Engineer: The target is the antitoxin of a type II RES/Xre toxin-antitoxin system from Acidobacteriaceae.

Target sequence: MSSATTASTAHASENFAYDWKAVEKGIPLSALEKFSAYSDISMKELLEVVIPPRTLKHRRERKEPLSLDESDRLARVARIYELAVRVYGDRDDGREWLTGPKKRFEGRTALSMLRSESGQRVVEEFLYQIDEGVFA

Starting binder: MTPLEIAQILYKELKAQFEGLAAEAEAATTKEEKESVKAKARPVYKSVMMSHYGLENKLPNGDPDVPKIAAMREELYKMAEAIVKKANQ

Predicted structure:
Amino acid sequence: MSSATTASTAHASENFAYDWKAVEKGIPLSALEKFSAYSDISMKELLEVVIPPRTLKHRRERKEPLSLDESDRLARVARIYELAVRVYGDRDDGREWLTGPKKRFEGRTALSMLRSESGQRVVEEFLYQIDEGVFA
Amino acid sequence: MTPLEIAQILYKELKAQFEGLAAEAEAATTKEEKESVKAKARPVYKSVMMSHYGLENKLPNGDPDVPKIAAMREELYKMAEAIVKKANQ
């Protein structure tokens, strides 16, 4: 009864855990659509962080993977998505938090903050505060 | 309903839950009772943080209702903090 859900969750989590080797090799462009479908984060939202649409079109025409920096940003998005899901307890709530505009980010989404390492640290600190706060 | 109105409804419910847990924390004498209080308080605390930050984010920057919602969240956070401190004694 529940085994299919458990296996699906574990399998999906493993599919998007990009280590340093995958980032250096260049993550395949197909991972963008696969991650979008998995997370329900739209391609429009992902491309605002990971790779400009014109650059993506060029890479598709040349059959090139994401660059090092683009792969790093996708890996960052995937990692923070899983953290948000863990904190919020399900995928829809984690996604909604990640993609919703936030007053504390001057109207930016938490997702958009992931363009930089410093933005990622702010997002991670906030998620940890929500999750543990006074219970740490 | 407006985000503020929703925040007010949730605040009353979450505050009542924390008031009950604070009474449990005062009464707890065994390690098991103290851990039970903290285990019950954790999901209530997460609900506060997730709901009130979410409601704050639905309003434009500078909206006067934002600080009202934040004040509710800060009060509820302090209640959770007091419960955990009592349970850790």

Analyst: However plausible they seem, all the structures and binding outcomes here are computed predictions, not measurements.

Engineer: The first design pairs the binder substitutions Glu56→Asp in helix 2 and Glu81→Ala in helix 3. Glu56 grazes target Lys103, and Glu81 rests against target Val134. How does it fare?

Analyst: It ranks lower than the starting binder, which remains the current lead. No reliable bound arrangement emerges. Alanine may be too short to reach Val134, but either substitution could be responsible.

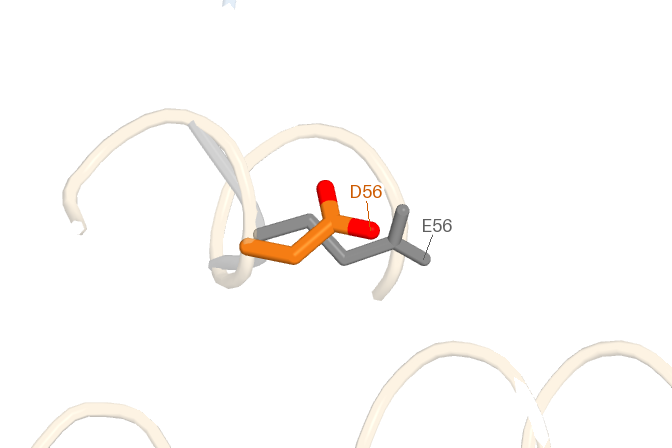
Binder Glu56→Asp, with the old side chain gray and the new one orange; target residues, blue in close-ups, are too distant to appear here. The close-ups each come from a single predicted structure, whose polar contacts are dashed; only those that persist from model to model count as bonds in the text.

Engineer: Binder Arg42, in helix 2, forms a salt bridge with target Glu132 and lies against target Phe135. What about Arg42→Phe?

Analyst: That ranks lower, and the binder's placement becomes uncertain. A ring could in principle stack with Phe135, but it cannot pair with the charge on Glu132, which is a likely cost.

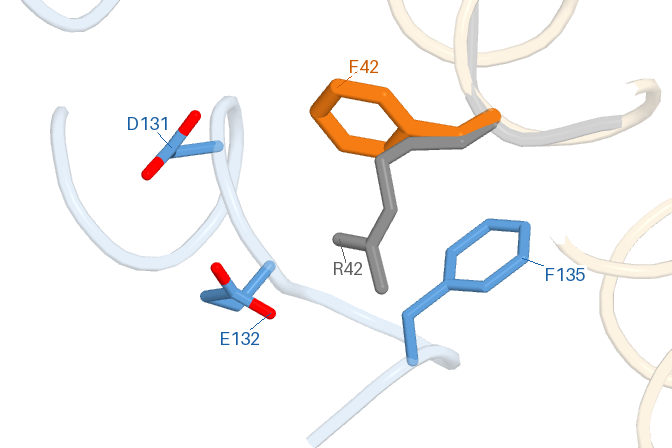
Binder Arg42→Phe beside target Asp131, Glu132 and Phe135.

Engineer: Suppose Glu81→Leu is the only substitution, at the binder's contact with target Val134.

Analyst: The design falls below the current lead, with no dependable complex to inspect. Leucine would seem a natural neighbor for valine, so that contact doesn't explain the result. The position may prefer a side chain with a polar tip.

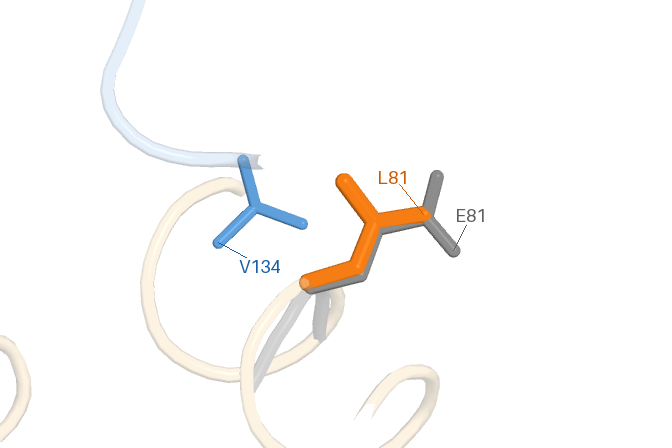
Binder Glu81→Leu next to target Val134.

Engineer: Binder Tyr53, in helix 2, leans on target Phe126. What happens with Tyr53→Arg, together with Glu81→Asp beside target Val134?

Analyst: The pair ranks lower and yields no convincing docking. Arginine gives up the aromatic ring, while aspartate keeps the charge of glutamate with less reach. Either loss could matter.

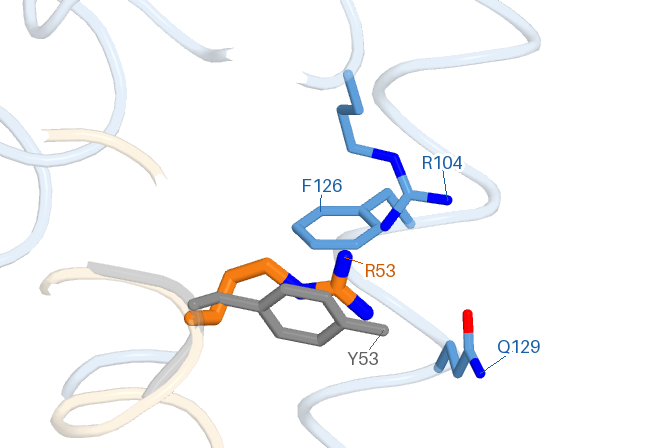
Binder Tyr53→Arg with target Arg104, Phe126 and Gln129.

Engineer: How does Arg42→Met do, where the binder's arginine meets target Glu132 and Phe135?

Analyst: It also ranks lower, leaving the binding geometry unresolved. Neither a flexible nonpolar chain nor an aromatic ring replaces arginine, which suggests that its charge is useful in this binder.

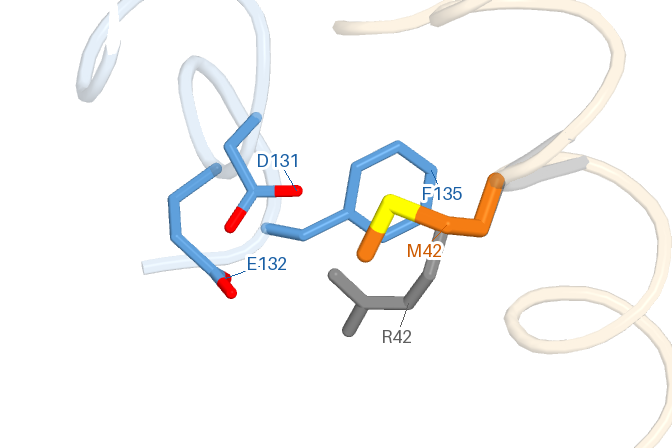
Binder Arg42→Met near target Asp131, Glu132 and Phe135.

Engineer: In binder helix 2, Lys46 hydrogen-bonds to the backbone of target Val87 and forms a salt bridge with target Asp131. Binder Met50 touches target Tyr88 and Ile130. What of Lys46→Ile with Met50→Asp?

Analyst: This design ranks lower, and its contacts can't be read with confidence. Isoleucine cannot make lysine's polar bonds, and aspartate brings a charge to a largely nonpolar patch. Both are plausible penalties, but their effects can't be separated.

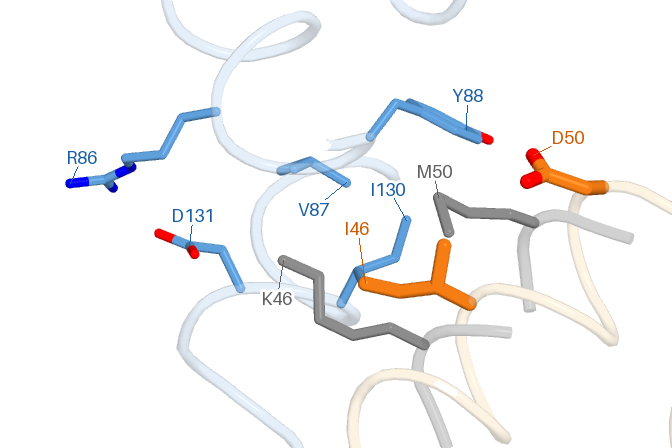
Binder Lys46→Ile and Met50→Asp among target Arg86, Val87, Tyr88, Ile130 and Asp131.

Engineer: And Tyr53→Trp, changing the binder ring that meets target Phe126?

Analyst: Tryptophan ranks lower than tyrosine, with no settled position on the target. Being aromatic is apparently insufficient. The larger ring may fit poorly, or the tyrosine hydroxyl may matter.

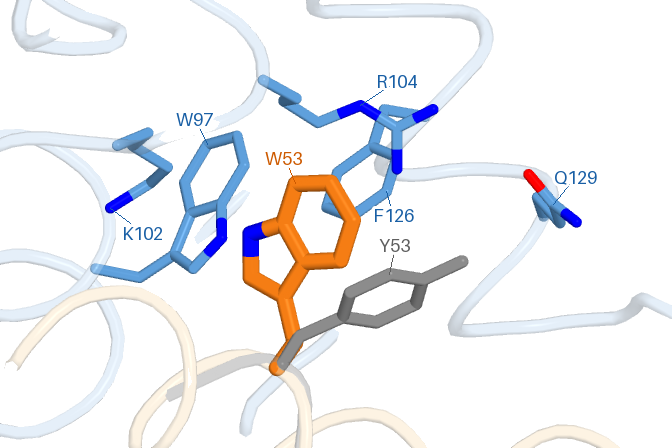
Binder Tyr53→Trp with target Trp97, Lys102, Arg104, Phe126 and Gln129.

Engineer: Next come Met50→Val and Tyr77→Val. Binder Met50 contacts target Tyr88 and Ile130, while binder Tyr77, in helix 3, contacts target Val134.

Analyst: Together they rank lower, and the predicted complex is unreliable. Valine is shorter than both residues, and its branching near the backbone suits helices poorly. Packing could suffer at either site.

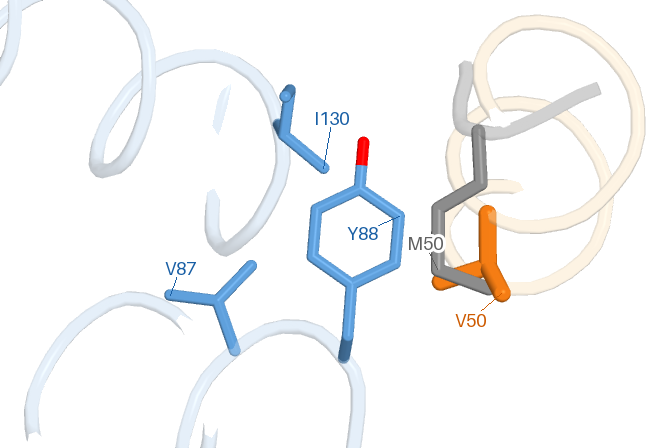
Binder Met50→Val facing target Val87, Tyr88 and Ile130.

Engineer: What does Tyr53→Val do at the binder's contact with target Phe126?

Analyst: It ranks lower, again without a trustworthy bound structure. Valine probably cannot cover Phe126 as the ring does. Taken with tryptophan, and less directly arginine, this suggests a site suited to tyrosine's particular shape and chemistry.

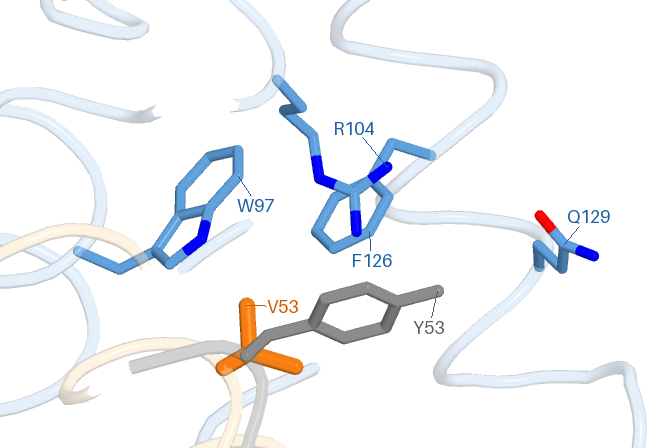
Binder Tyr53→Val with target Trp97, Arg104, Phe126 and Gln129.

Engineer: Binder Pro67 sits in helix 3 and has no consistent contact with the target. How does Pro67→Lys compare?

Analyst: It ranks far higher and becomes the current lead. Lys67 makes no lasting contact either, so direct interactions don't explain the gain. Proline restricts the backbone and lacks an amide hydrogen, and replacing it may let the helix settle into a more suitable shape.

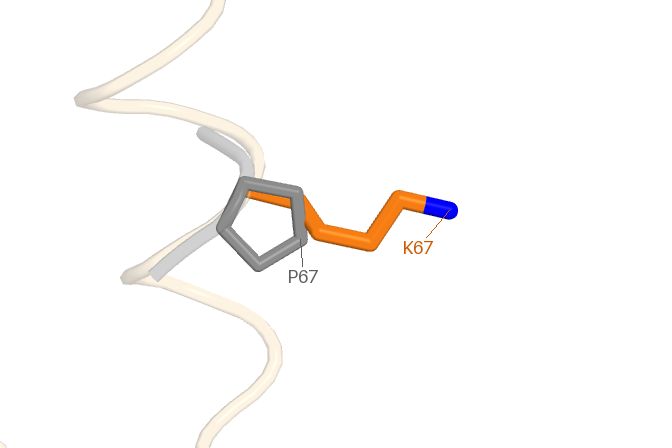
Binder Pro67→Lys, with no target residue near enough to show.

Engineer: With Lys67 carried forward, consider Tyr45→Leu in binder helix 2. The tyrosine hydrogen-bonds to the backbone of target Gln129 and lies along target Glu132, Gly133, Val134 and Phe135.

Analyst: The design ranks far lower, and no clear binding mode remains. Leucine has neither the hydroxyl nor the broad, flat face, both of which probably help hold this end of the target.

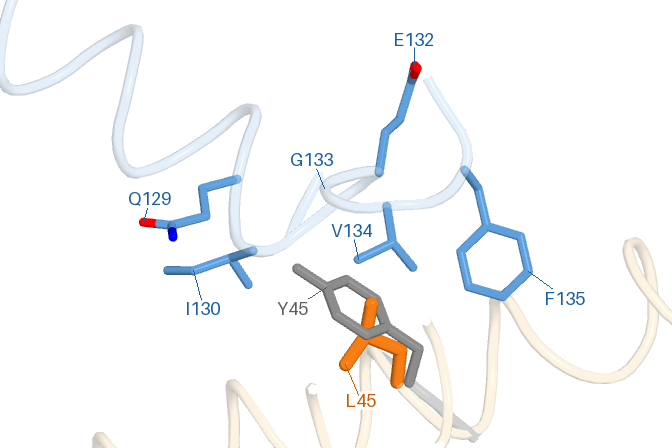
Binder Tyr45→Leu amid target Gln129, Ile130, Glu132, Gly133, Val134 and Phe135.

Engineer: What about His52→Phe? That binder histidine, in helix 2, makes no persistent target contact.

Analyst: This one ranks higher, so Phe52 joins Lys67 in the current lead. The phenylalanine doesn't steadily engage the target either. It might improve packing within the binder, though the interface contacts offer no explanation.

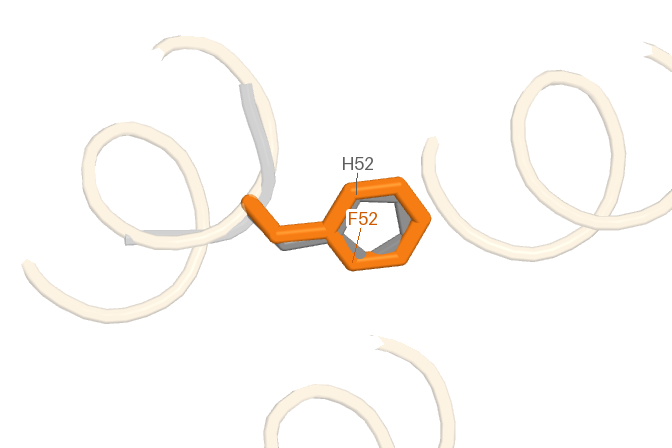
Binder His52→Phe, with no target residue within drawing distance.

Engineer: Now take Lys38→Leu and Asn57→Asp, both in binder helix 2. Lys38 touches target Phe135, while Asn57 rests on target Lys102 and hydrogen-bonds to the backbone of target Lys103.

Analyst: The combination ranks higher, and both substitutions enter the current lead. Each new residue keeps its predecessor's contacts. Leucine may suit the nonpolar Phe135 ring, and aspartate may complement the positively charged loop, although it shows no salt bridge. Neither can be credited alone.

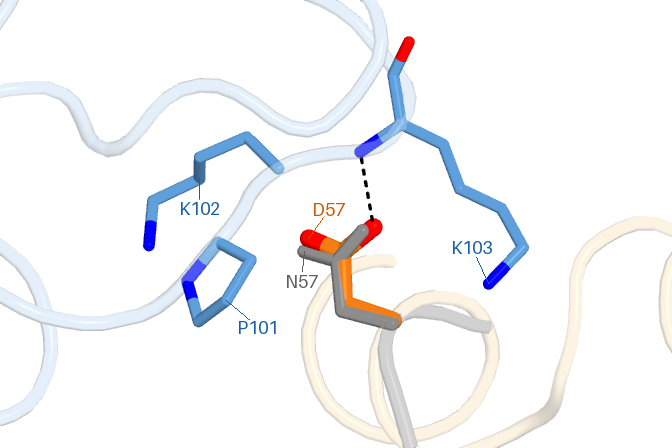
Binder Asn57→Asp beside target Pro101, Lys102 and Lys103.

Engineer: Pro60, in a binder loop, only brushes target Lys103. Where does Pro60→Gln land?

Analyst: Far lower than the current lead. Gln60 still just skims Lys103, but other contacts shift. Binder Glu56 loses its backbone hydrogen bond to Lys103, binder Tyr53 trades a hydrogen bond with target Arg104 for packing, and binder Tyr45 leaves target Glu132. Binder Met50 gains target Ile130, and binder Asp57 gains a salt bridge with Arg104, evidently without compensating. Proline's rigidity may keep the neighboring hydrogen bonds aligned.

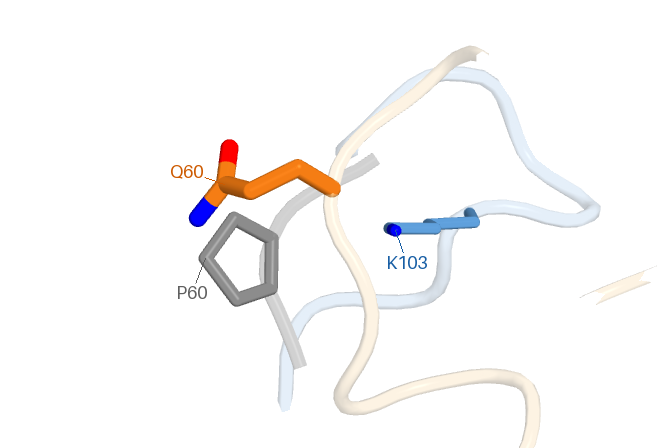
Binder Pro60→Gln near target Lys103.

Engineer: What follows from Asp57→Gln with Leu59→Ile? Binder Asp57 contacts target Lys102 and the backbone of target Lys103, and Leu59, in the binder loop, hydrogen-bonds through its own backbone to Lys103.

Analyst: That design ranks much lower. Both positions retain those contacts, Gln57 adds a hydrogen bond to the backbone of target Pro101, and binder Met50 reaches target Ile130. However, binder Tyr45, Lys46 and Val66 lose their packing against target Glu132, Asp131 and Lys103, respectively. The missing negative charge or the altered branching in the loop could be the cause.

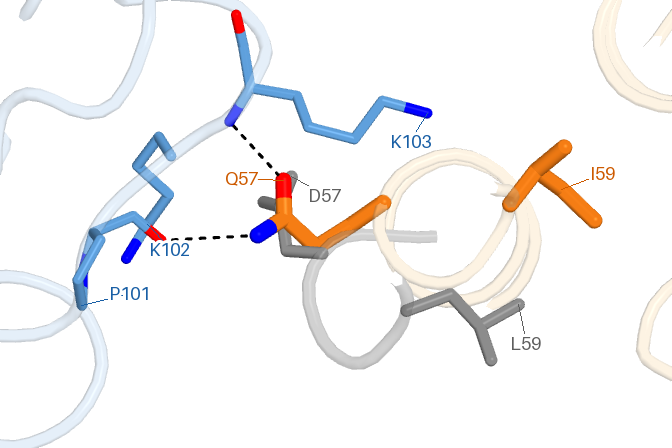
Binder Asp57→Gln and Leu59→Ile alongside target Pro101, Lys102 and Lys103.

Engineer: Binder Val84, in helix 3, sits against target Val134 and Phe135. What is the effect of Val84→Met?

Analyst: The ranking is essentially unchanged, and the current lead keeps valine. Methionine touches the same residues, and binder Ala80 picks up a contact with Phe135. There seems to be room for a longer nonpolar chain, but little to gain from it.

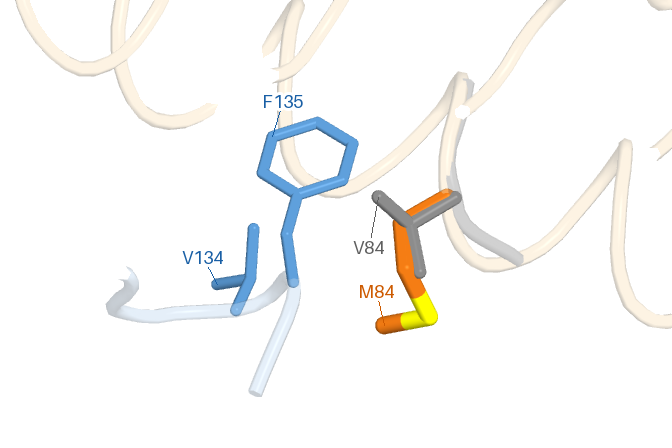
Binder Val84→Met against target Val134 and Phe135.

Engineer: Binder Lys46 nestles against target Val87 and Asp131, with a hydrogen bond to the former's backbone and a salt bridge to the latter. How about Lys46→His?

Analyst: Histidine ranks lower. It touches Asp131 and hydrogen-bonds to that residue's backbone, but gives up the salt bridge and Val87. Binder Met50 gains contact with target Val87 and Ile130, while binder Tyr45 loses target Glu132. A shorter, mostly neutral side chain probably cannot bridge the site as lysine does.

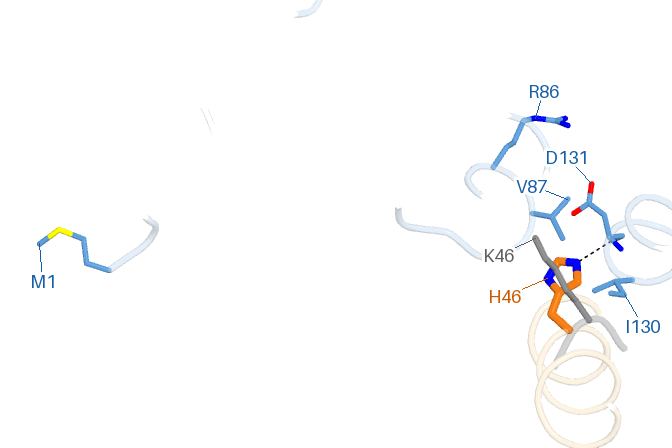
Binder Lys46→His with target residues including Arg86, Val87, Ile130 and Asp131.

Engineer: And Lys46→Trp, at that same binder position between target Val87 and Asp131?

Analyst: It ranks far lower, with no credible docked structure. Tryptophan lacks the positive charge and may also crowd the site. The histidine and isoleucine designs are consistent with the same need for a slender, charged chain.

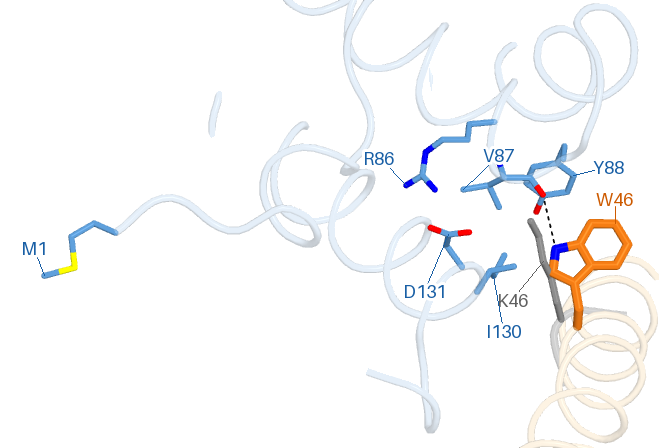
Binder Lys46→Trp with target residues including Val87, Tyr88, Ile130 and Asp131.

Engineer: What does Asp57→Met do on its own, where the binder meets target Lys102 and the backbone of target Lys103?

Analyst: The design ranks far below the current lead, and the prediction cannot place it securely. Methionine is uncharged and a poor hydrogen-bonding partner. A short, polar side chain appears to suit this loop, which also fits the glutamine design.

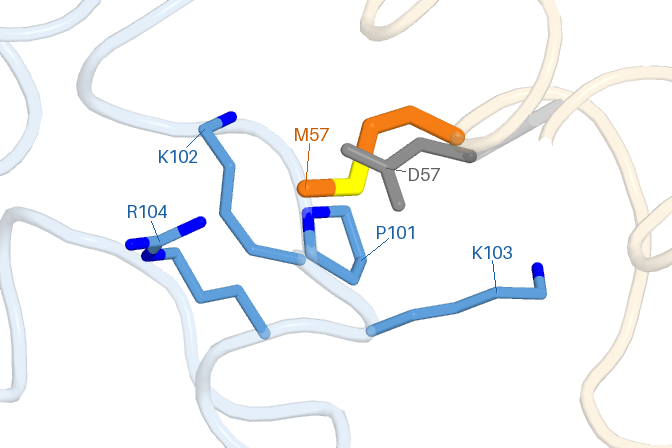
Binder Asp57→Met near target Pro101, Lys102, Lys103 and Arg104.

Engineer: Which design is best overall?

Analyst: The one carrying Lys38→Leu, His52→Phe, Asn57→Asp and Pro67→Lys. It ranks far higher than the starting binder, and its interface is predicted with confidence.

Final binder: MTPLEIAQILYKELKAQFEGLAAEAEAATTKEEKESVLAKARPVYKSVMMSFYGLEDKLPNGDPDVKKIAAMREELYKMAEAIVKKANQ

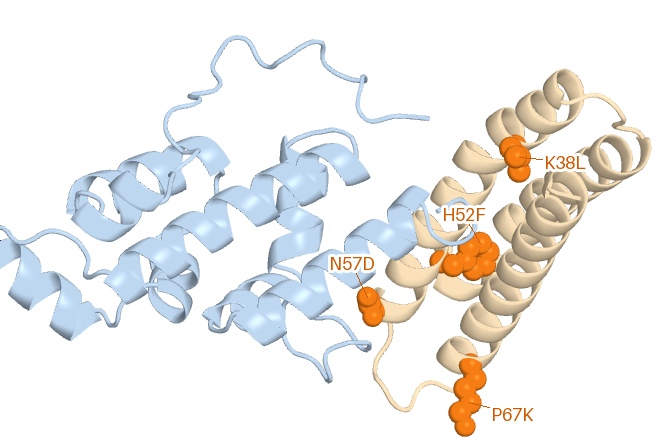
The whole final complex, with the target pale blue, the binder pale orange and the side chains that differ from the start as orange spheres.

Engineer: So what does this target want from a binder?

Analyst: The predictions favor an interface carried mainly by binder helix 2. Position 45 calls for tyrosine, hydrogen-bonding to target Gln129 and covering target Glu132 through Phe135. Position 46 calls for lysine, linking target Val87 and Asp131. At 53, tyrosine meets target Phe126 and hydrogen-bonds to target Arg104, and at 57 a short polar residue such as aspartate suits target Lys102 and Lys103. Arginine is preferred at 42, although in the final design it contacts target Phe135 without its earlier salt bridge.

Largely nonpolar contacts surround these. Binder Leu38, Ala41, Tyr77, Glu81 and Val84 gather around target Val134 and Phe135, with methionine tolerated at 84, while binder Met49 and Met50 meet target Ile130 and Tyr88, respectively. The binder's own shape probably matters too, since the predictions favor Lys67, Phe52 and the loop's Pro60 despite little or no target contact.

They disfavor removing the positive charge at binder position 42 or 46, resizing the tyrosines at 45 and 53, and placing methionine at 57, glutamine at 60 or leucine at 81. Added contacts alone are no assurance of better predicted binding, especially when existing hydrogen bonds or packing are lost in exchange.